The target is a bacterial enoyl-CoA hydratase.

Target sequence: MTAIADTPAETRYENLRIEHRGPISWIVLNRPDKANSLSNEMLDEFSAALAALATAGGPIIGIRGAGKGFSAGYDIGQVGKVVAEPDPVADRERLARNVNRFLAIWDHPKPVIAAVHGYCIAGATQMCVFTDVTLVARNAKIGEPAIPLGGGYIAPLWAPLVGPKRAKELAFVPGNSIDGTTAVEWGWANHAVAEEDLIAETEALAARMARTPSDILRIKKLSINKTMEAMGVRTAAQGGAEMDALLHLSPSVAEVRKFVADVGLKAAIAAYREPVALPDHAVAEQL

Starting minibinder sequence: GKKWDDYPDSSDDGFDYAWLLALGEDITQEDVDVFMDDDNLEDEENQKILAKIVQAILDMMPFM

All structures and binding outcomes here are computed predictions, and none has been measured.

Candidate 1 makes three substitutions in the binder: Leu23→Tyr, Phe63→Tyr and Met64→Tyr. Leu23, in helix 1, touches target Ile76 and forms backbone hydrogen bonds with Ile76 and Gly77. In the binder's tail, Phe63 lies against target Tyr74, Ile76 and Val79, and Met64 against target Pro145, Leu149 and Gly150. How does the candidate compare with the start?

Prediction: It ranks worse, so the start remains the working design. The candidate cannot be placed reliably on the target, leaving no contacts to explain the result.

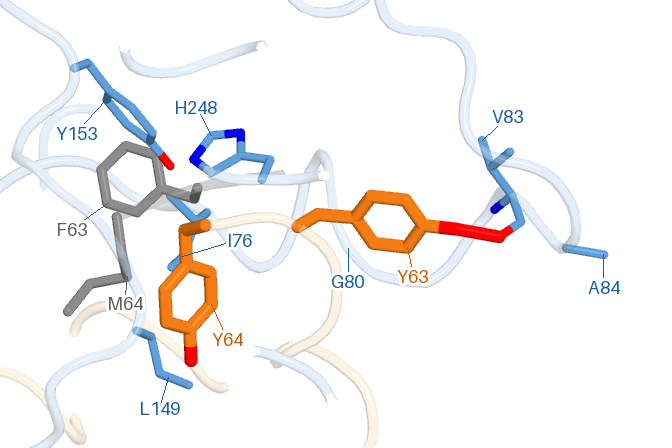
Phe63→Tyr and Met64→Tyr, with old side chains gray, new ones orange and target residues, including Ile76, Leu149 and His248, blue. Each close-up shows one of several predicted models, with close polar atoms joined by dashes; a bond that most other predictions lack is treated as absent in the text.

Candidate 2 pairs Leu23→Phe with Ile27→Ser. Leu23 rests on target Ile76, while the backbone of loop residue Ile27 hydrogen-bonds to target Lys34. What happens to computed binding?

Prediction: It goes down, and neither substitution is kept. The modelled placement is too uncertain to suggest which is responsible.

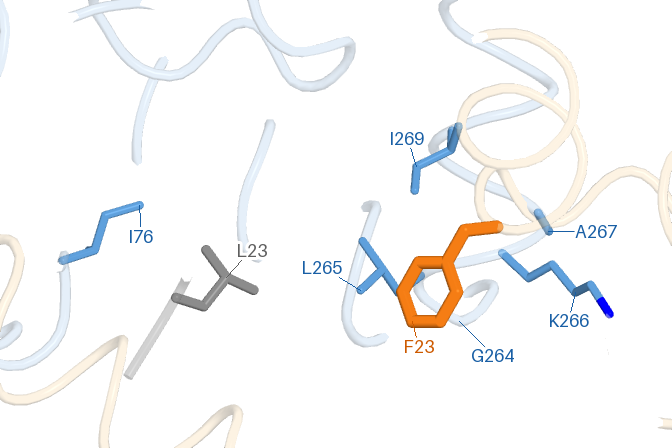
Leu23→Phe, superimposed on the earlier design's pose, near target Ile76, Leu265 and Ile269.

Candidate 3 carries only Phe63→Tyr, adding a hydroxyl to the ring that touches target Tyr74, Ile76 and Val79. How does it rank?

Prediction: It ranks about the same, and the working design stands. Tyr63 touches target Val79 and Pro86, so it may simply trade one set of contacts for a comparable one.

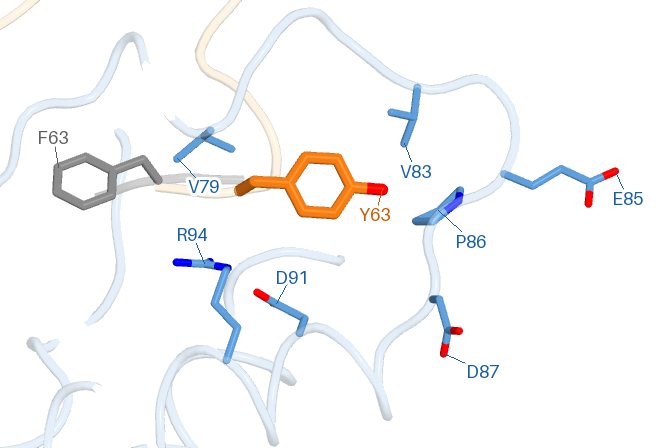
Phe63→Tyr near target Val79 and Pro86, with the old binder superimposed on the new pose.

Candidate 4 combines Phe63→Tyr with Met64→Ile. The old ring sits by target Tyr74, Ile76 and Val79, and the methionine by target Pro145, Leu149 and Gly150. What does this pair do?

Prediction: Computed binding hardly moves, and the pair is dropped. Tyr63 meets target Val79, Gly80 and Asp91, and Ile64 shifts to target Ile76. The tail seems able to rearrange at little cost.

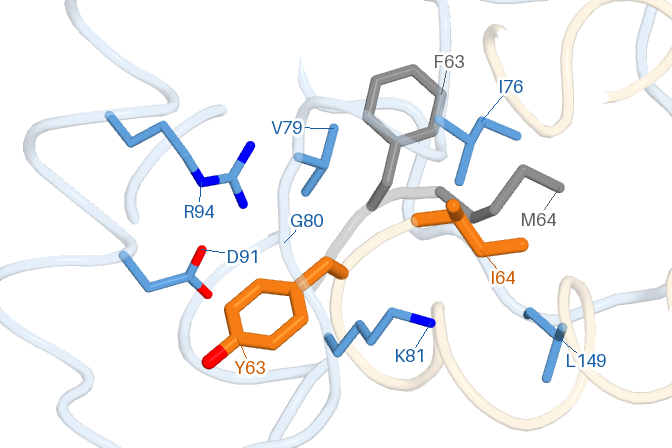
Phe63→Tyr and Met64→Ile among target Ile76, Val79, Gly80 and Asp91.

Candidate 5 makes Val54→Asn in helix 3, where the valine only grazes target Leu265. What is the effect of a polar side chain here?

Prediction: The modelled interaction gets far stronger, and this becomes the working design. Asn54 fits against target Gly264 and hydrogen-bonds to the backbone of Leu265. Valine's side chain cannot make such a bond, which probably explains much of the gain. Elsewhere, binder Ala22 gains a backbone hydrogen bond with target Ile76, though binder Asp12 loses its salt bridge to target Arg273.

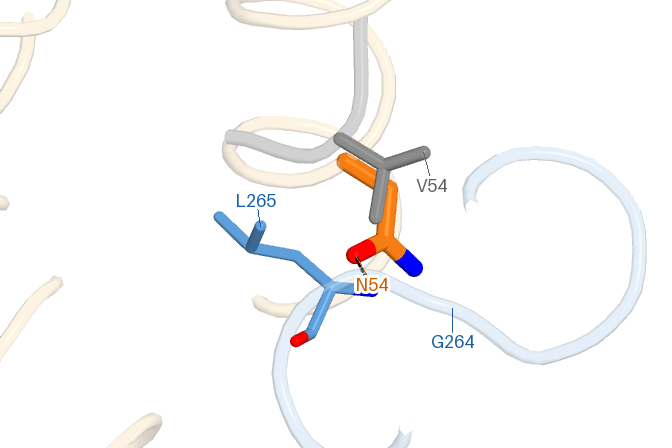
Val54→Asn beside target Gly264 and Leu265.

Candidate 6 makes Phe15→Tyr in helix 1, where the ring lies on target Ile121, Lys141, Gly143 and Glu144. How does predicted affinity respond?

Prediction: It is essentially unchanged, so Phe15 stays. The tyrosine hydrogen-bonds to the backbone of target Gly143 and Glu144, but those bonds may only repay the cost of removing water from its hydroxyl.

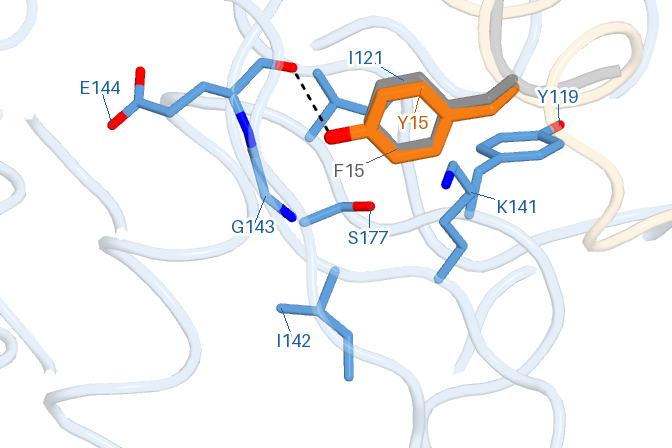
Phe15→Tyr with target Ile121, Lys141, Gly143 and Glu144.

Candidate 7 alters helix 3 with Ile57→Phe and Met60→Ala. Ile57 touches target Leu265, and Met60 touches target Ile76, Gly77 and Lys81. What follows from enlarging one side chain and shrinking the other?

Prediction: Computed binding goes up, and both substitutions are carried forward. Phe57 spans target Ile147, Val260 and Leu265, while Ala60 still touches target Ile76. The ring plausibly fills this hydrophobic patch more fully, although neither substitution is tested alone.

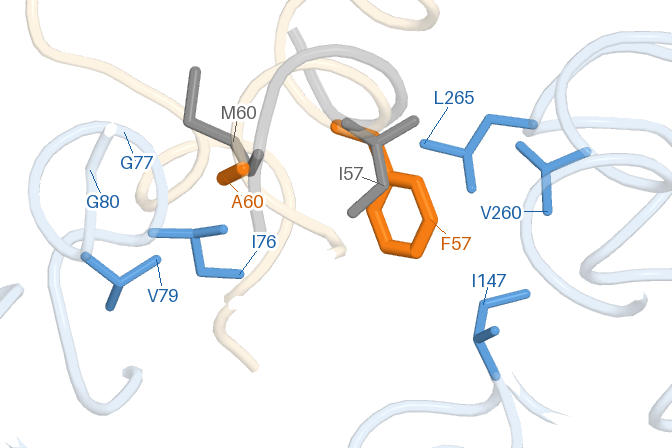
Ile57→Phe and Met60→Ala with target Ile76, Ile147, Val260 and Leu265.

Candidate 8 brings together Ser10→Asp and Trp19→Phe. Ser10, in a loop, brushes target Asn139 and Lys141, and Trp19, in helix 1, presses against target Ile121, Pro145 and Ile269. Where does this candidate rank?

Prediction: It comes out roughly level with the working design and is set aside. Asp10 touches target Asn139, and Phe19 meets target Ile76 and Pro145. A smaller aromatic ring may be enough for this nonpolar surface.

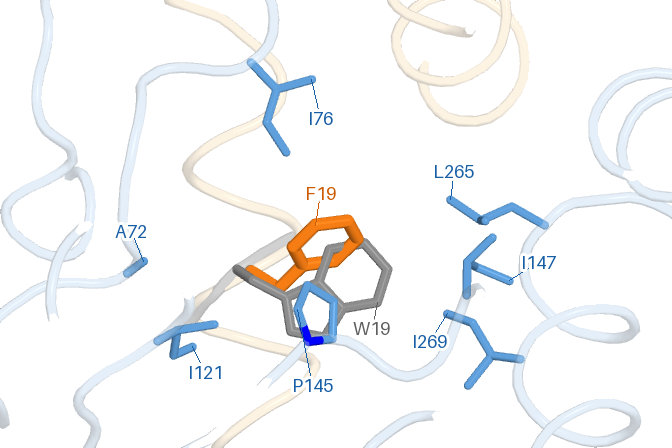
Trp19→Phe among target Ile76, Ile121, Pro145 and Ile269.

Candidate 9 carries Leu20→Ser, Leu21→Arg and Phe63→Arg. In helix 1, Leu20 scarcely reaches target Leu265, while Leu21 lies on target Lys34 and Ala35, its backbone hydrogen-bonded to that lysine. Phe63 now touches target Val79 and Gly80. How does the modelled interaction respond?

Prediction: It gets far weaker, and all three are discarded. Ser20 has no lasting contact, and Arg63 only skims target Gly80. Arg21 hydrogen-bonds to the backbone of target Asp33 but brings its positive charge close to target Lys34. Repulsion and lost hydrophobic contact probably both contribute.

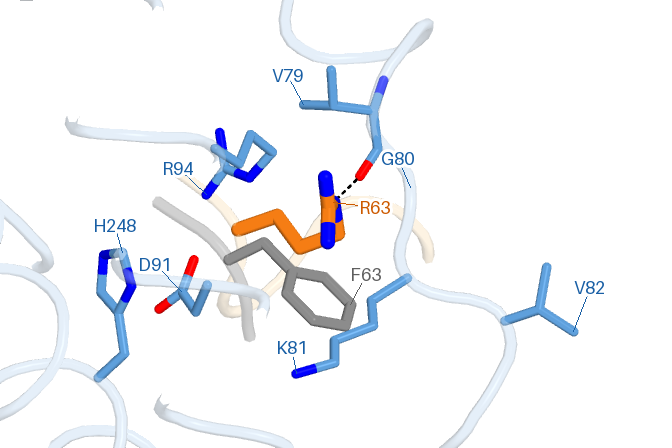
Phe63→Arg near target Val79, Gly80, Lys81 and Arg94.

Candidate 10 combines Glu25→Gly, Phe63→Tyr and Met64→Ile. Loop residue Glu25 forms a salt bridge with target Arg31 but sits near the like-charged Asp75. Phe63 touches target Val79 and Gly80, and Met64 touches target Ile76 and Leu149. What is the net effect?

Prediction: Computed binding holds about steady, and the working design is unchanged. Gly25 sheds both the attraction and the repulsion, which may cancel. Tyr63 extends to target Lys81 and Asp91, and Ile64 keeps the methionine's neighbours. The binder's backbone gains hydrogen bonds to target Arg94 and His248 but loses some to Lys34.

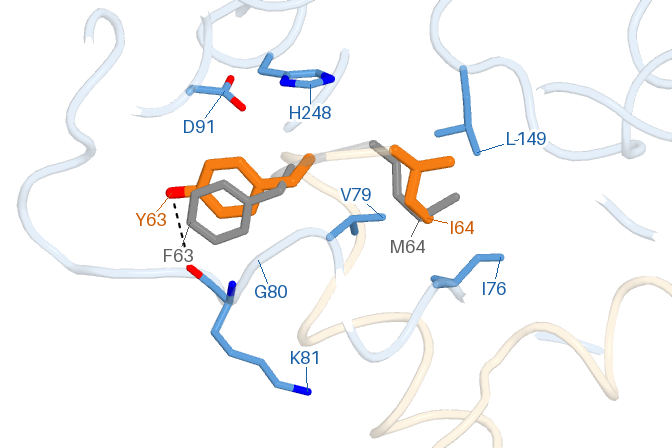
Phe63→Tyr and Met64→Ile with target Ile76, Val79, Asp91 and Leu149.

Candidate 11 pairs Leu21→Pro with Met61→Leu. Leu21 contacts target Lys34 and Ala35, and Met61, in helix 3, contacts target Leu149 and Arg257. How does predicted affinity compare?

Prediction: It is lower, so neither substitution is retained. Pro21 holds on to target Lys34 but loses Ala35, and Leu61 makes only glancing contact with target Arg257. Reduced packing is a likely cause, and proline may also strain helix 1.

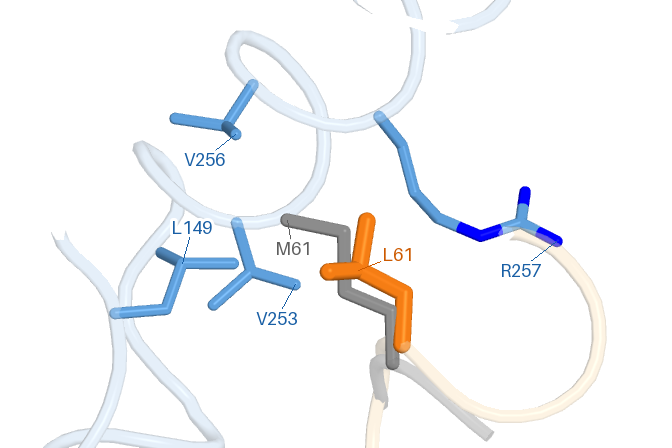
Met61→Leu near target Leu149, Val253, Val256 and Arg257.

Candidate 12 makes Leu23→Arg alone. The leucine touches target Ile76 and shares a backbone hydrogen bond with Gly77. How does a long, charged side chain fare?

Prediction: The candidate ranks worse and is dropped. Arg23 still touches target Ile76 and adds hydrogen bonds to the backbone of target Ala72 and Tyr74. These presumably fail to repay the cost of partly burying a charge.

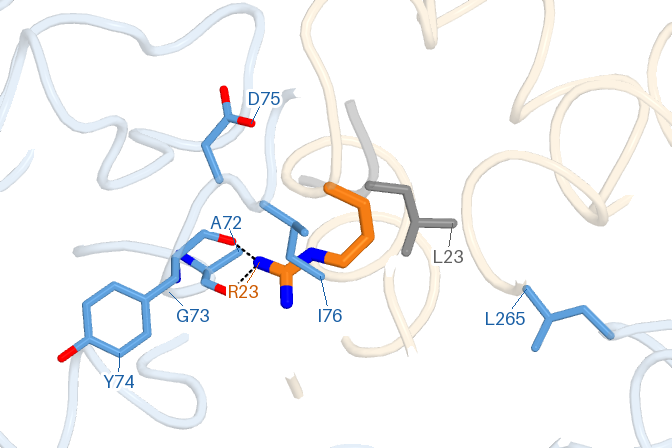
Leu23→Arg with target Ala72, Tyr74, Asp75 and Ile76.

Candidate 13 carries Asp9→Ala, Trp19→Phe and Leu23→Phe. Loop residue Asp9 forms a salt bridge with target Lys68 but lies near the like-charged Glu195. Trp19 touches target Ile121, Pro145 and Ile269, and Leu23 touches target Ile76. What happens to the modelled interaction?

Prediction: It gets stronger, and all three enter the working design. Ala9 nestles against target Lys68 and Tyr119, Phe19 keeps target Pro145, and Phe23 bridges target Ile76 and Leu265. Relief of repulsion and new hydrophobic packing may both help, but no substitution is isolated. Leu23→Phe also appears in candidate 2, which ranks worse, so the accompanying residues seem to matter.

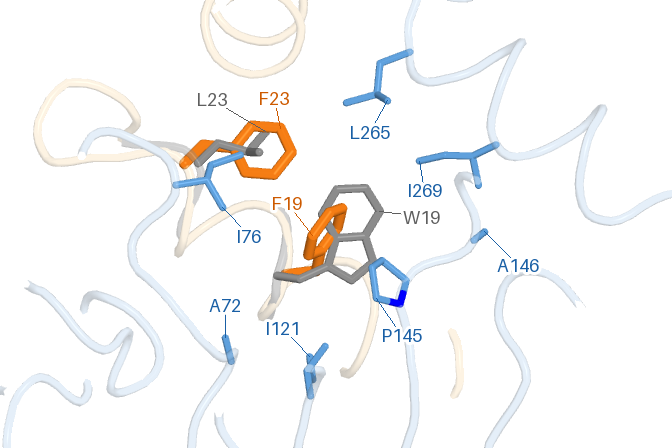
Trp19→Phe and Leu23→Phe with target Ile76, Pro145 and Leu265.

Candidate 14 makes Asp12→Glu in helix 1, where the aspartate forms a salt bridge with target Lys141. What does the extra length do?

Prediction: The ranking barely changes, and Asp12 stays. Glu12 pairs with target Arg273 instead, apparently exchanging one salt bridge for another of similar worth.

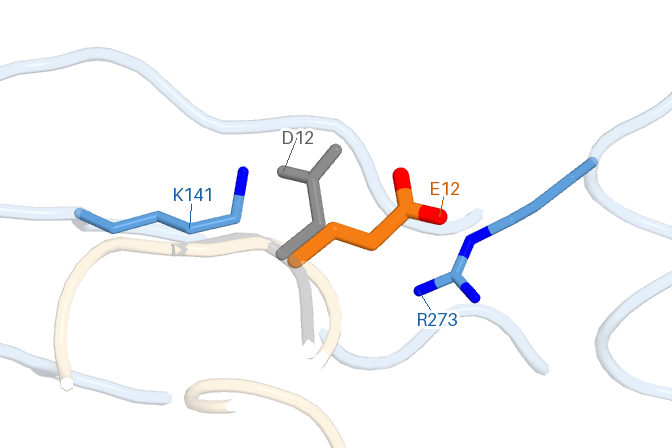
Asp12→Glu with target Lys141 and Arg273.

The best design overall is candidate 13, which carries Asp9→Ala, Trp19→Phe, Leu23→Phe, Val54→Asn, Ile57→Phe and Met60→Ala. It ranks far better than the start, and its interface is predicted with confidence.

Final sequence: GKKWDDYPASSDDGFDYAFLLAFGEDITQEDVDVFMDDDNLEDEENQKILAKINQAFLDAMPFM

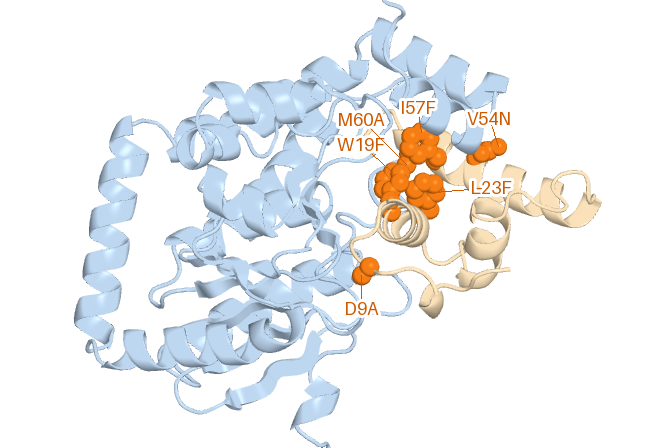
The whole final complex, with the target pale blue, the binder pale orange and the side chains that differ from the start as orange spheres.

The predictions favor a binder that engages both the backbone and the side chain of target Leu265. The clearest evidence is for asparagine at binder position 54, which hydrogen-bonds to that backbone. Phenylalanines at 23 and 57 link the side chain to target Ile76, Ile147, Leu149 and Val260. These rings, like the alanines at 9 and 60, are supported only in combinations.

The rest of the modelled interface relies on aromatic rings at binder positions 15 and 19, against target Ile121 and Pro145, and on acidic residues at 12 and 16, facing target Lys141 and Arg273. Binder Leu21, Phe35, Leu58 and Met61 add nonpolar packing, and the tail accepts Phe or Tyr at 63 and Met or Ile at 64.

The predictions disfavor arginine at binder position 23. Less certainly, because the substitutions come in groups, they also argue against arginine or proline at 21, serine at 20 or 27, leucine at 61, arginine at 63 and tyrosine at 23 or 64. As Tyr15 and Arg23 show, extra hydrogen bonds alone do not guarantee higher predicted affinity.